User: The target is S-adenosylmethionine decarboxylase proenzyme from Myxococcota.

Target sequence: MVGTRGRHLVVEYHGCKSTHLDDQAFIRELLCEAAEAAGATVLAVHVHGFEPQGVAGVAVLAESHLSIHTWPEVGYVAADLYTCGDCVPQRAHDVLVAALQAQRCEVMELARGVPGGERSLGLVRLHTENLEPPRVFSRPVAVSEVASADQPEAADARADEAASSASRSRS

Starting binder: MKEITLEELPEEARSLIKLFIEFNGASETPEIKYFKEEEDGGKRAVFTFENNGKTLYVELELDADGKANSVSAISEEEYEELQ

Co-folded model of the target and the binder:
């Protein structure tokens, strides 16, 4: 018998502060990073941009798939993170939380392909994560954080903004 | 230990538990096995449901405002560790 057991997270990301929710290259790279964090192998990635905005993306994995849809106008992202084998889809979720700058998440965890019973599908957990941490008043500067660049180059001119928006069209 | 019924839960928490029960094929006549109020005003309960001759243990966590933070299937061993 082939192993069919997997873990599937269905996630609602709310209050996403990232300015890149309409950026197809960003979403493509994010899917790859999330898959790598979960320990999965990416076979293909497909992304699609919508009018007036929004991105759908799917990563086909050796171990199943990741998918994402974004609504930049409201800061909402829907994702499903499905892996089998020894993958850890929670780590993909953690990558998405950070990159999307989500403020609140709703997570449903499913067991998929469970052998030996009348049901191969199980609901494992439903929970909410509030990710707006309180202001950290007493935390000292972490030693590892001092290794970051002291003087990032100023990204003062957003001169690239006009050209890309004018070329966008519906397919 | 206080006894609590499904109907005494806030609507959102009750809806989540009913969804969890039906999705897993359990009955809607839960029995309370554990109930605790936390120091911060939150609440923790474990409900049991019969499912084809097996007992399903479901843990509910509420915050101080009565909002459900988590509903999870737990093992009998995990439940016994709450005792």
């Amino acid at each position: 018998m082939v192993g069919t057991r997997g873990r599937h997270l269905v996630v609602e990301y709310h209050g996403c502060k990232s300015t890149h929710l309409d950026d197809q290259a960003f979403i493509r790279e994010l899917l790859c990073e999330a898959a790598e964090a979960a320990g999965a192998t990416v076979l293909a990635v497909h992304v699609h941009g919508f009018e007036p905005q929004g991105v759908a993306g799917v990563a086909v994995l050796a171990e199943s798939h990741l998918s994402i849809h974004t609504w930049p106008e409201v800061g909402y992202v829907a994702a499903d993170l499905y892996t089998c084998g020894d993958c850890v889809p929670q780590r993909a979720h953690d990558v998405l939380v950070a990159a999307l700058q989500a403020q609140r998440c709703e997570v449903m965890e499913l067991a998929r392909g469970v052998p030996g019973g009348e049901r191969s599908l199980g609901l494992v957990r439903l929970h909410t994560e509030n990710l707006e941490p309180p202001r950290v008043f007493s935390r000292p500067v972490a030693v590892s954080e001092v290794a970051s660049a002291d003087q990032p180059e100023a990204a003062d001119a957003r001169a690239d903004e006009a050209a890309s928006s004018a070329s966008r069209s519906r397919s | 230990m206080k006894e609590i019924t499904l109907e005494e839960l806030p609507e959102e928490a009750r809806s989540l538990i009913k969804l969890f029960i039906e999705f897993n094929g359990a009955s809607e006549t839960p029995e309370i096995k554990y109930f605790k109020e936390e120091e911060d005003g939150g609440k923790r309960a474990v409900f049991t449901f019969e499912n084809n001759g097996k007992t399903l243990y479901v843990e509910l966590e509420l915050d101080a405002d009565g909002k459900a933070n988590s509903v999870s299937a737990i093992s009998e061993e995990e439940y016994e560790e709450l005792q």

All structures and outcomes here come from computation, not measurement.

Would Glu38Tyr/Gly42Ser/Glu61Leu/Ser72Glu be a gain or a loss for binding?

Advisor: A predicted gain, making this the current lead. The starting binder has no reliable docking position, whereas the variant settles with Glu72, on its fourth strand, against target Arg125. Opposite charges may help there. The other mutations, on the first three strands, make no lasting target contact, and none of the four can be credited alone.

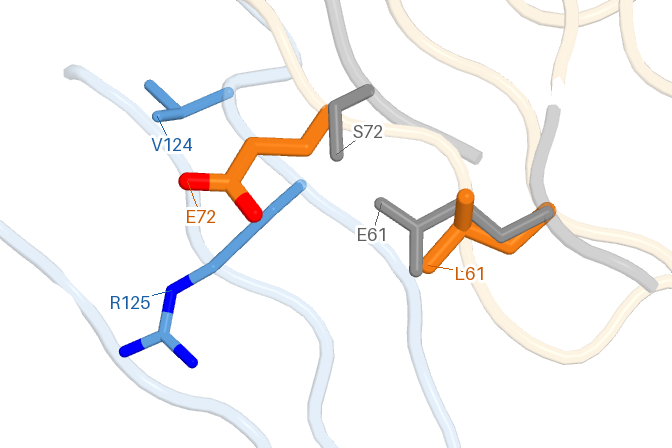
Ser72Glu and Glu61Leu with target Val124 and Arg125, showing old side chains in gray, new ones in orange and target residues in blue. Throughout, dashed lines are the polar contacts of just the one model drawn; the text goes by what most predictions agree on, which may be fewer bonds.

User: If I drop Leu16Lys/Asn69His from the panel, would I miss a better binder?

Advisor: Yes, keep it; predicted binding is far better, and it becomes the lead. On the binder's first helix, Leu16 only grazed target Leu126, while Lys16 lies against Leu126 and His127 and hydrogen-bonds to Thr128. Lysine suits such a spot with its greasy stem and polar tip. On the fourth strand, His69 keeps the backbone pairing with target Thr128, packs against it and adds a hydrogen bond to His127.

The binder also shifts: its Glu12 forms a salt bridge with target Arg104, and its Leu19 and Phe20 reach Leu126, though some contacts elsewhere go.

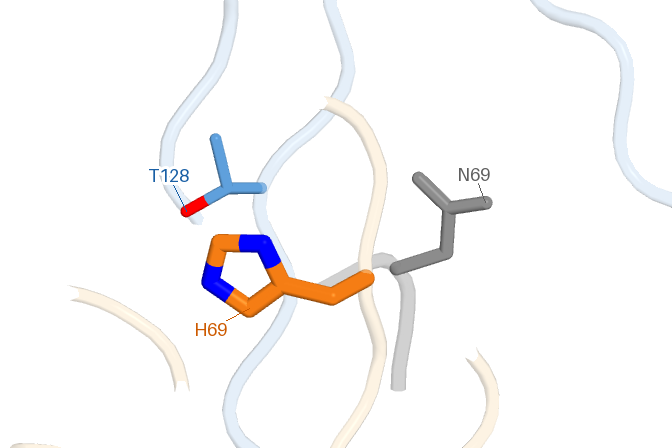
Asn69His beside target Thr128, with the old binder overlaid on the new pose.

User: How does Thr29Glu/Ser70Thr look for binding?

Advisor: Promising: predicted binding improves, so both carry forward. Ser70 only brushed target Leu126 and His127, but Thr70 packs against Arg125 and hydrogen-bonds to His127. Threonine keeps the hydroxyl, adds a methyl and favors strands. Binder Lys67 also gains a salt bridge to target Glu132 as the pose adjusts. Loop position 29 stays out of contact, so Thr70 is the likelier contributor.

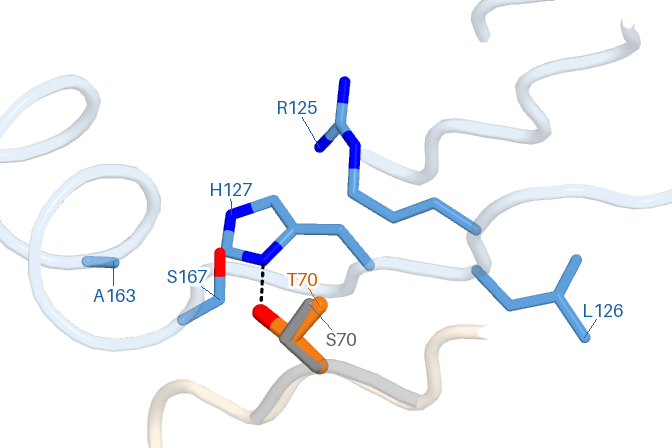
Ser70Thr with target Arg125, Leu126 and His127.

User: Would Asp63Ala be a gain or a loss?

Advisor: A computed gain, and the new lead. The pose shifts, but neither residue at this binder loop position holds a target contact, so the contacts don't explain it.

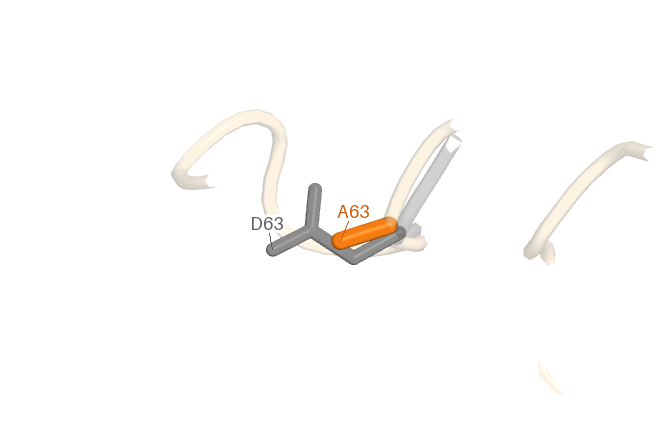
Asp63Ala, with no target residue close enough to draw.

User: Would dropping Lys67Val/Ala73Asn mean missing a better binder?

Advisor: No, drop it; predicted binding declines sharply. Binder Lys67 pairs its backbone with target Asn130, whereas Val67 only skims Thr128 and Asn130, and neighboring Ala68 loses target Glu129. Asn73 retains alanine's backbone bond to target Val124. The pairing between binder and target strands seems to fray at the loop end.

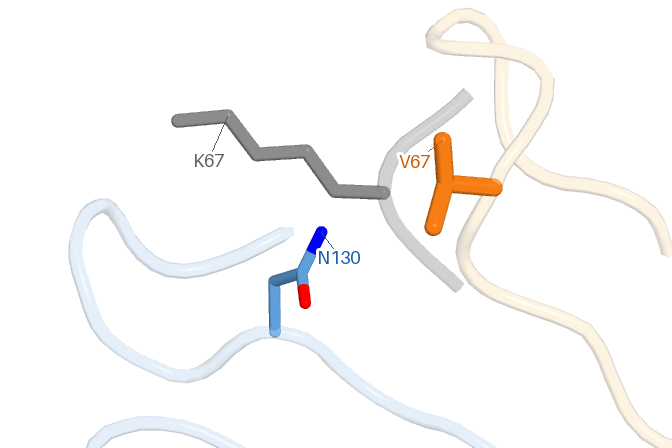
Lys67Val beside target Asn130.

User: How does Lys16Leu/Leu19Phe/Lys67Asn/Ala68Glu look?

Advisor: Poor; modelled binding deteriorates. Leu16 gives up lysine's contact with target His127 and its hydrogen bond to Thr128. Glu68 puts a negative charge near target Glu129, where alanine sat without repulsion. These changes may outweigh Phe19 reaching target Met108 and Asn67 adding a hydrogen bond to Asn130.

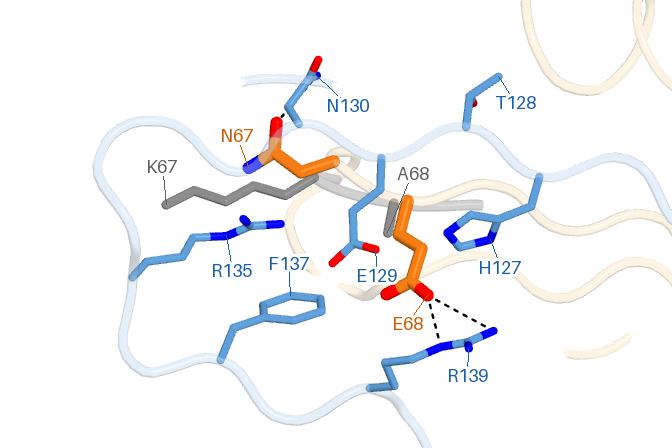
Ala68Glu and Lys67Asn with target His127, Thr128, Glu129 and Asn130.

User: Is Phe23Met/Ala73Ser a gain or a loss?

Advisor: A predicted loss. The ring of Phe23, on the binder's helix, covers target Leu121, Gly122 and Leu123, while methionine reaches only Leu123. Ser73 keeps the backbone bond to target Val124 and adds packing there, so the missing ring is the likelier cause.

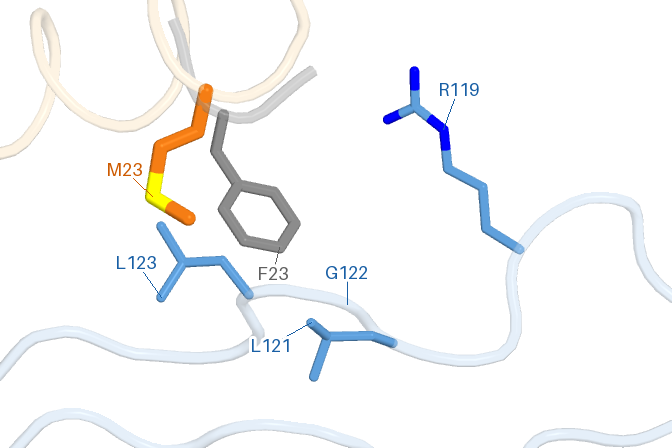
Phe23Met with target Arg119, Leu121, Gly122 and Leu123.

User: Would I miss a better binder by skipping Leu19Ile/Phe20Gly?

Advisor: No, predicted binding falls steeply. Ile19 still meets target Leu126, but Gly20 hardly reaches Leu123, where phenylalanine covered Leu123, Val124 and Leu126. Glycine probably leaves a hydrophobic gap and may loosen the helix.

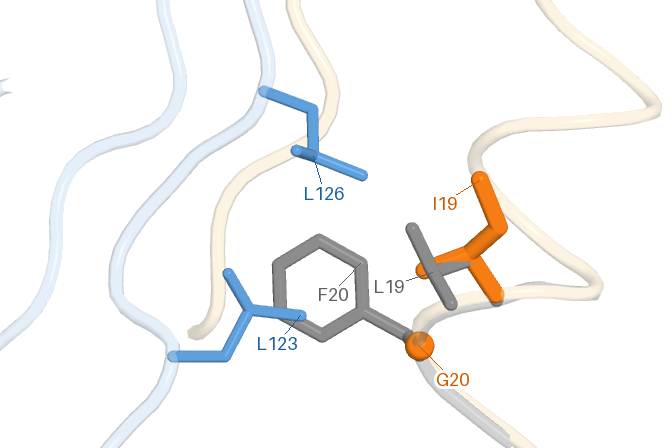
Phe20Gly and Leu19Ile with target Leu123 and Leu126.

User: How does Glu12His/Lys16Arg/Leu19Ile/Phe23Leu look?

Advisor: Very poor in the prediction, with no dependable pose left. The mutations remove the acid that pairs with target Arg104 and reshape helix side chains facing the stretch from Leu121 to Thr128. Their individual costs can't be separated.

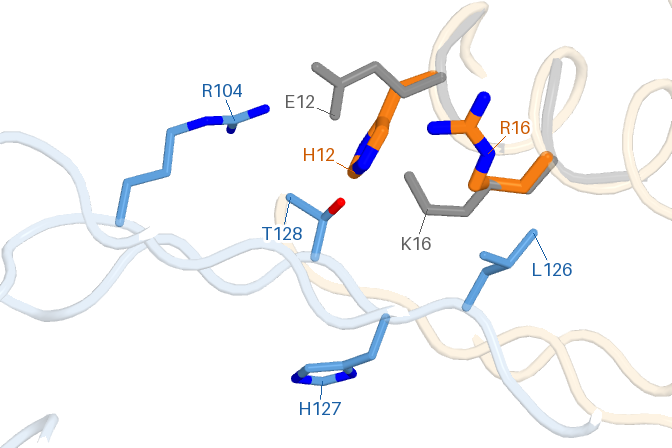
Lys16Arg and Glu12His overlaid on the lead's pose, with target Arg104, Leu126, His127 and Thr128.

User: Would Glu12Pro/Ala73Leu be a gain or a loss?

Advisor: A large predicted loss. Pro12 forfeits the salt bridge to target Arg104, and binder Lys16 slips off His127. Leu73 keeps the backbone bond to target Val124 but gains nothing from its bulk. Losing the charge pair is a plausible cause.

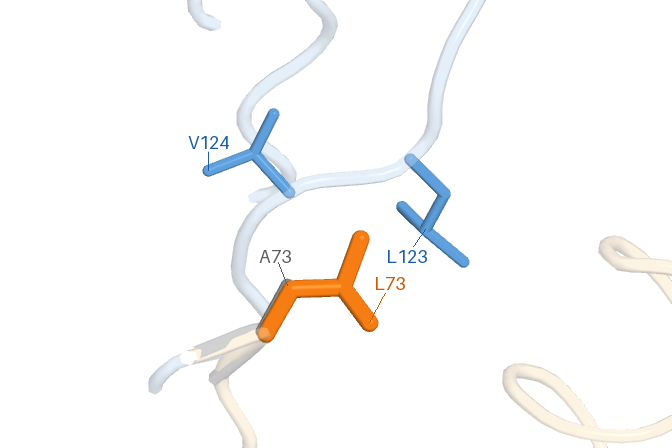
Ala73Leu with target Leu123 and Val124.

User: If Lys16Met/Phe23Gln/Asn52Tyr/Lys67Arg leaves the panel, does a better binder go with it?

Advisor: No, computed binding is far weaker. Met16 lacks lysine's polar tip and holds only target Leu126, Gln23 holds only Leu123, and binder Glu12 loses its salt bridge. Tyr52, in a previously uninvolved loop, hydrogen-bonds to target Arg119, and Arg67 adds packing on Asn130. These peripheral additions apparently can't replace the helix contacts.

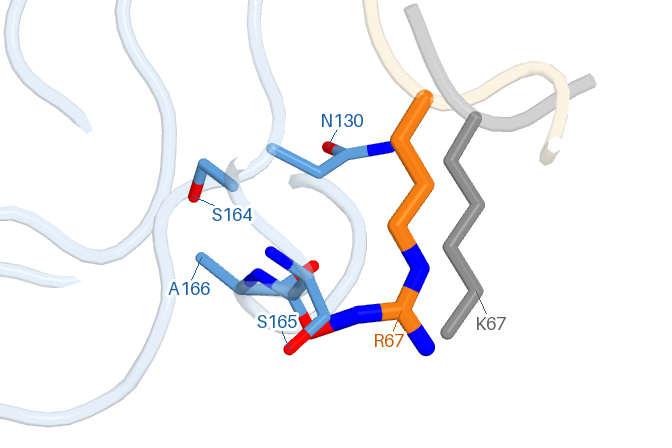
Lys67Arg with target Asn130, Ser164, Ser165 and Ala166.

User: How does Phe23Gln/Glu72Arg look?

Advisor: Very poor; the prediction finds no trustworthy pose. Gln23 puts a polar group where the ring covered target Leu121 to Leu123, and Arg72 would place a positive charge beside target Arg125. The previous variant still docked with Gln23, so repulsion may add to the damage.

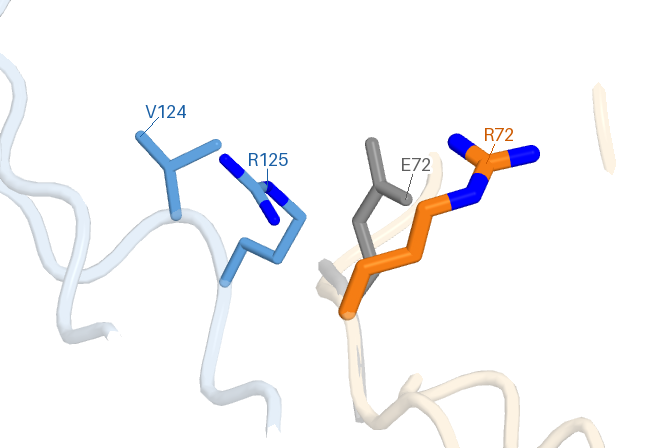
Glu72Arg overlaid on the lead's pose, with target Val124 and Arg125.

User: Is Glu12Asn/Leu19Met/Phe20Tyr/Ala73Lys a gain or a loss?

Advisor: A heavy predicted loss. Neutral Asn12 loses target Arg104, and Tyr20 keeps only Leu123, its hydroxyl perhaps ill-suited to that greasy patch. Met19 and Lys73 preserve their predecessors' contacts. The shifted binder picks up target Arg135 and Arg139, apparently without making up the difference.

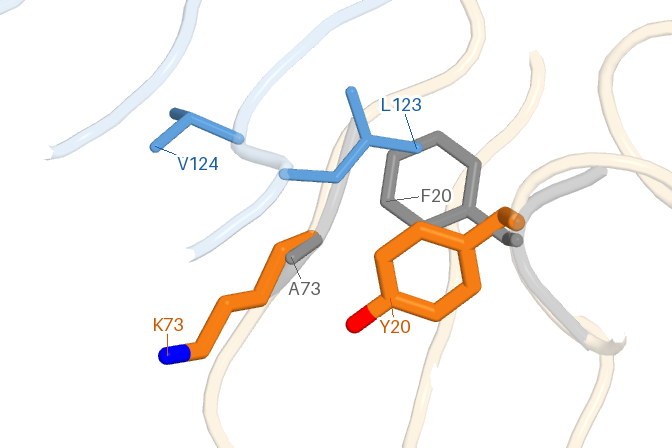
Phe20Tyr and Ala73Lys with target Leu123 and Val124.

User: Would leaving out Lys16Pro/Leu19Phe/Phe23Tyr/Thr70Asn cost me a better binder?

Advisor: No, modelled binding drops sharply. Pro16 keeps only a faint touch on target Leu126 and probably distorts the helix. Phe19 adds target Leu123, Tyr23 moves toward Met108 and Leu110, and Asn70 keeps threonine's contacts. However, the Arg104 salt bridge and Asn130 backbone pairing both disappear.

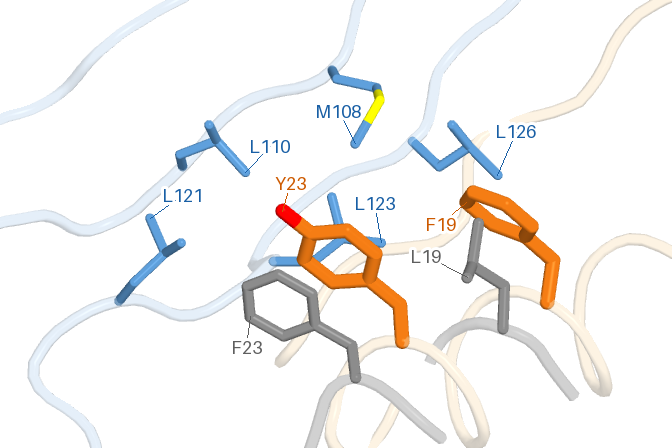
Phe23Tyr and Leu19Phe with target Met108, Leu110, Leu121, Leu123 and Leu126.

User: How does Phe20Val/Thr70Asp look?

Advisor: Very poor; predicted binding deteriorates greatly, and the binder docks differently. The smaller Val20 touches target Leu123 and Leu126 but loses Val124. Asp70 keeps the hydrogen bond to target His127 and adds a salt bridge to Arg125, so an attractive new contact need not improve the whole interface.

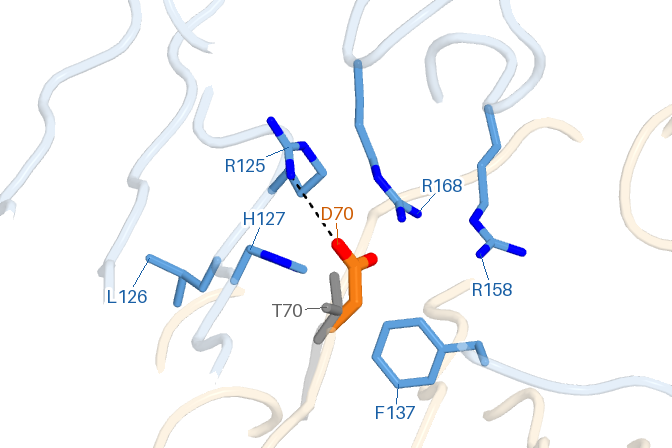
Thr70Asp with target Arg125, Leu126 and His127, the old binder overlaid on the new pose.

User: Would Phe20Met/Thr70Asp be a gain or a loss?

Advisor: A predicted loss, though milder than with valine. Met20 touches only target Leu123. Asp70 again bridges to Arg125, but the binder shifts, and its Lys16, Lys67 and Ala68 lose their contacts with target His127, Asn130 and Glu129, respectively.

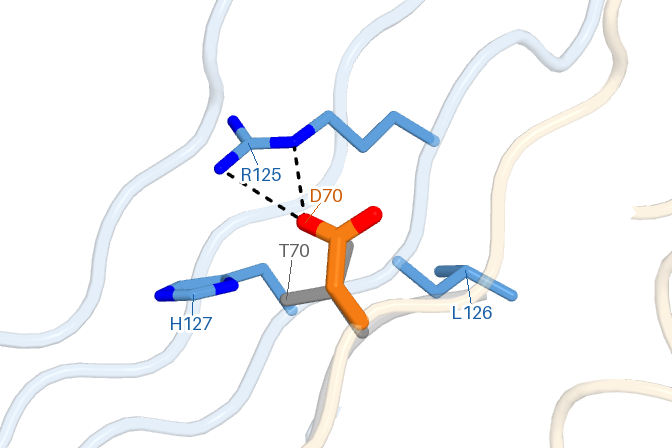
Thr70Asp beside target Arg125, Leu126 and His127.

User: And if I drop Phe20Met alone, would I miss a better binder?

Advisor: No, it is predicted to bind about the same, so the lead stands. Met20 keeps target Leu123 and loses Val124 and Leu126, while binder Phe23 gains Arg119. A long hydrophobic side chain seems sufficient here. This points to Thr70Asp as the cost in the previous variant, perhaps because aspartate suits strands poorly or its salt bridge pulls the binder out of position.

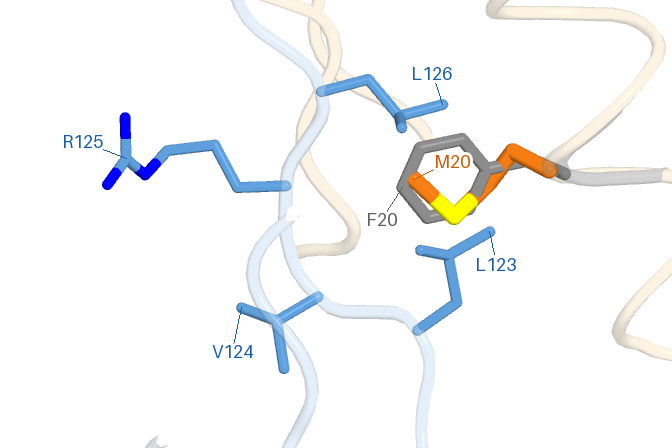
Phe20Met with target Leu123, Val124, Arg125 and Leu126.

User: Which design is best overall, and what does this target want?

Advisor: The lead that emerged with Asp63Ala, carrying Leu16Lys/Thr29Glu/Glu38Tyr/Gly42Ser/Glu61Leu/Asp63Ala/Asn69His/Ser70Thr/Ser72Glu. It has a confidently modelled interface and far better predicted binding than the start.

Final binder: MKEITLEELPEEARSKIKLFIEFNGASEEPEIKYFKEYEDGSKRAVFTFENNGKTLYVELLLAADGKAHTVEAISEEEYEELQ

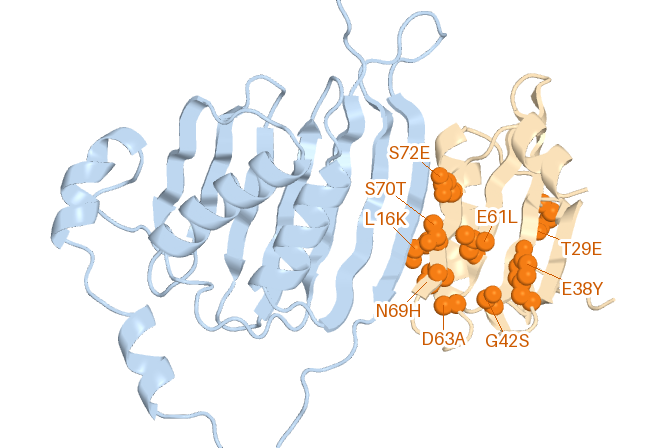
The final complex, with the target pale blue, the binder pale orange and side chains that differ from the start as orange spheres.

The predictions favor a binder that extends the target's sheet and lays a helix beside it. Binder positions 67, 69, 71 and 73 pair through their backbones with target Asn130, Thr128, Leu126 and Val124. Along that strand, the favored side chains are a small, neutral Ala68 by target Glu129, His69 by Thr128, Thr70 by Arg125 and His127, and an acidic Glu72 by Arg125.

On the binder's helix, they favor Glu12 for target Arg104, Lys16 for packing and hydrogen bonding from Leu126 to Thr128, and Leu19 against Leu126. Position 20 takes a large hydrophobic residue, phenylalanine or methionine, against target Leu123, and Phe23 covers Leu121 to Leu123.

They disfavor glycine or proline at these helix positions, losing the acid at 12 or the ring at 23, valine at 67, aspartate at 70, and like charges facing target Arg125 or Glu129. Most of these preferences are inferred from combined mutations, so each is less certain than the overall pattern.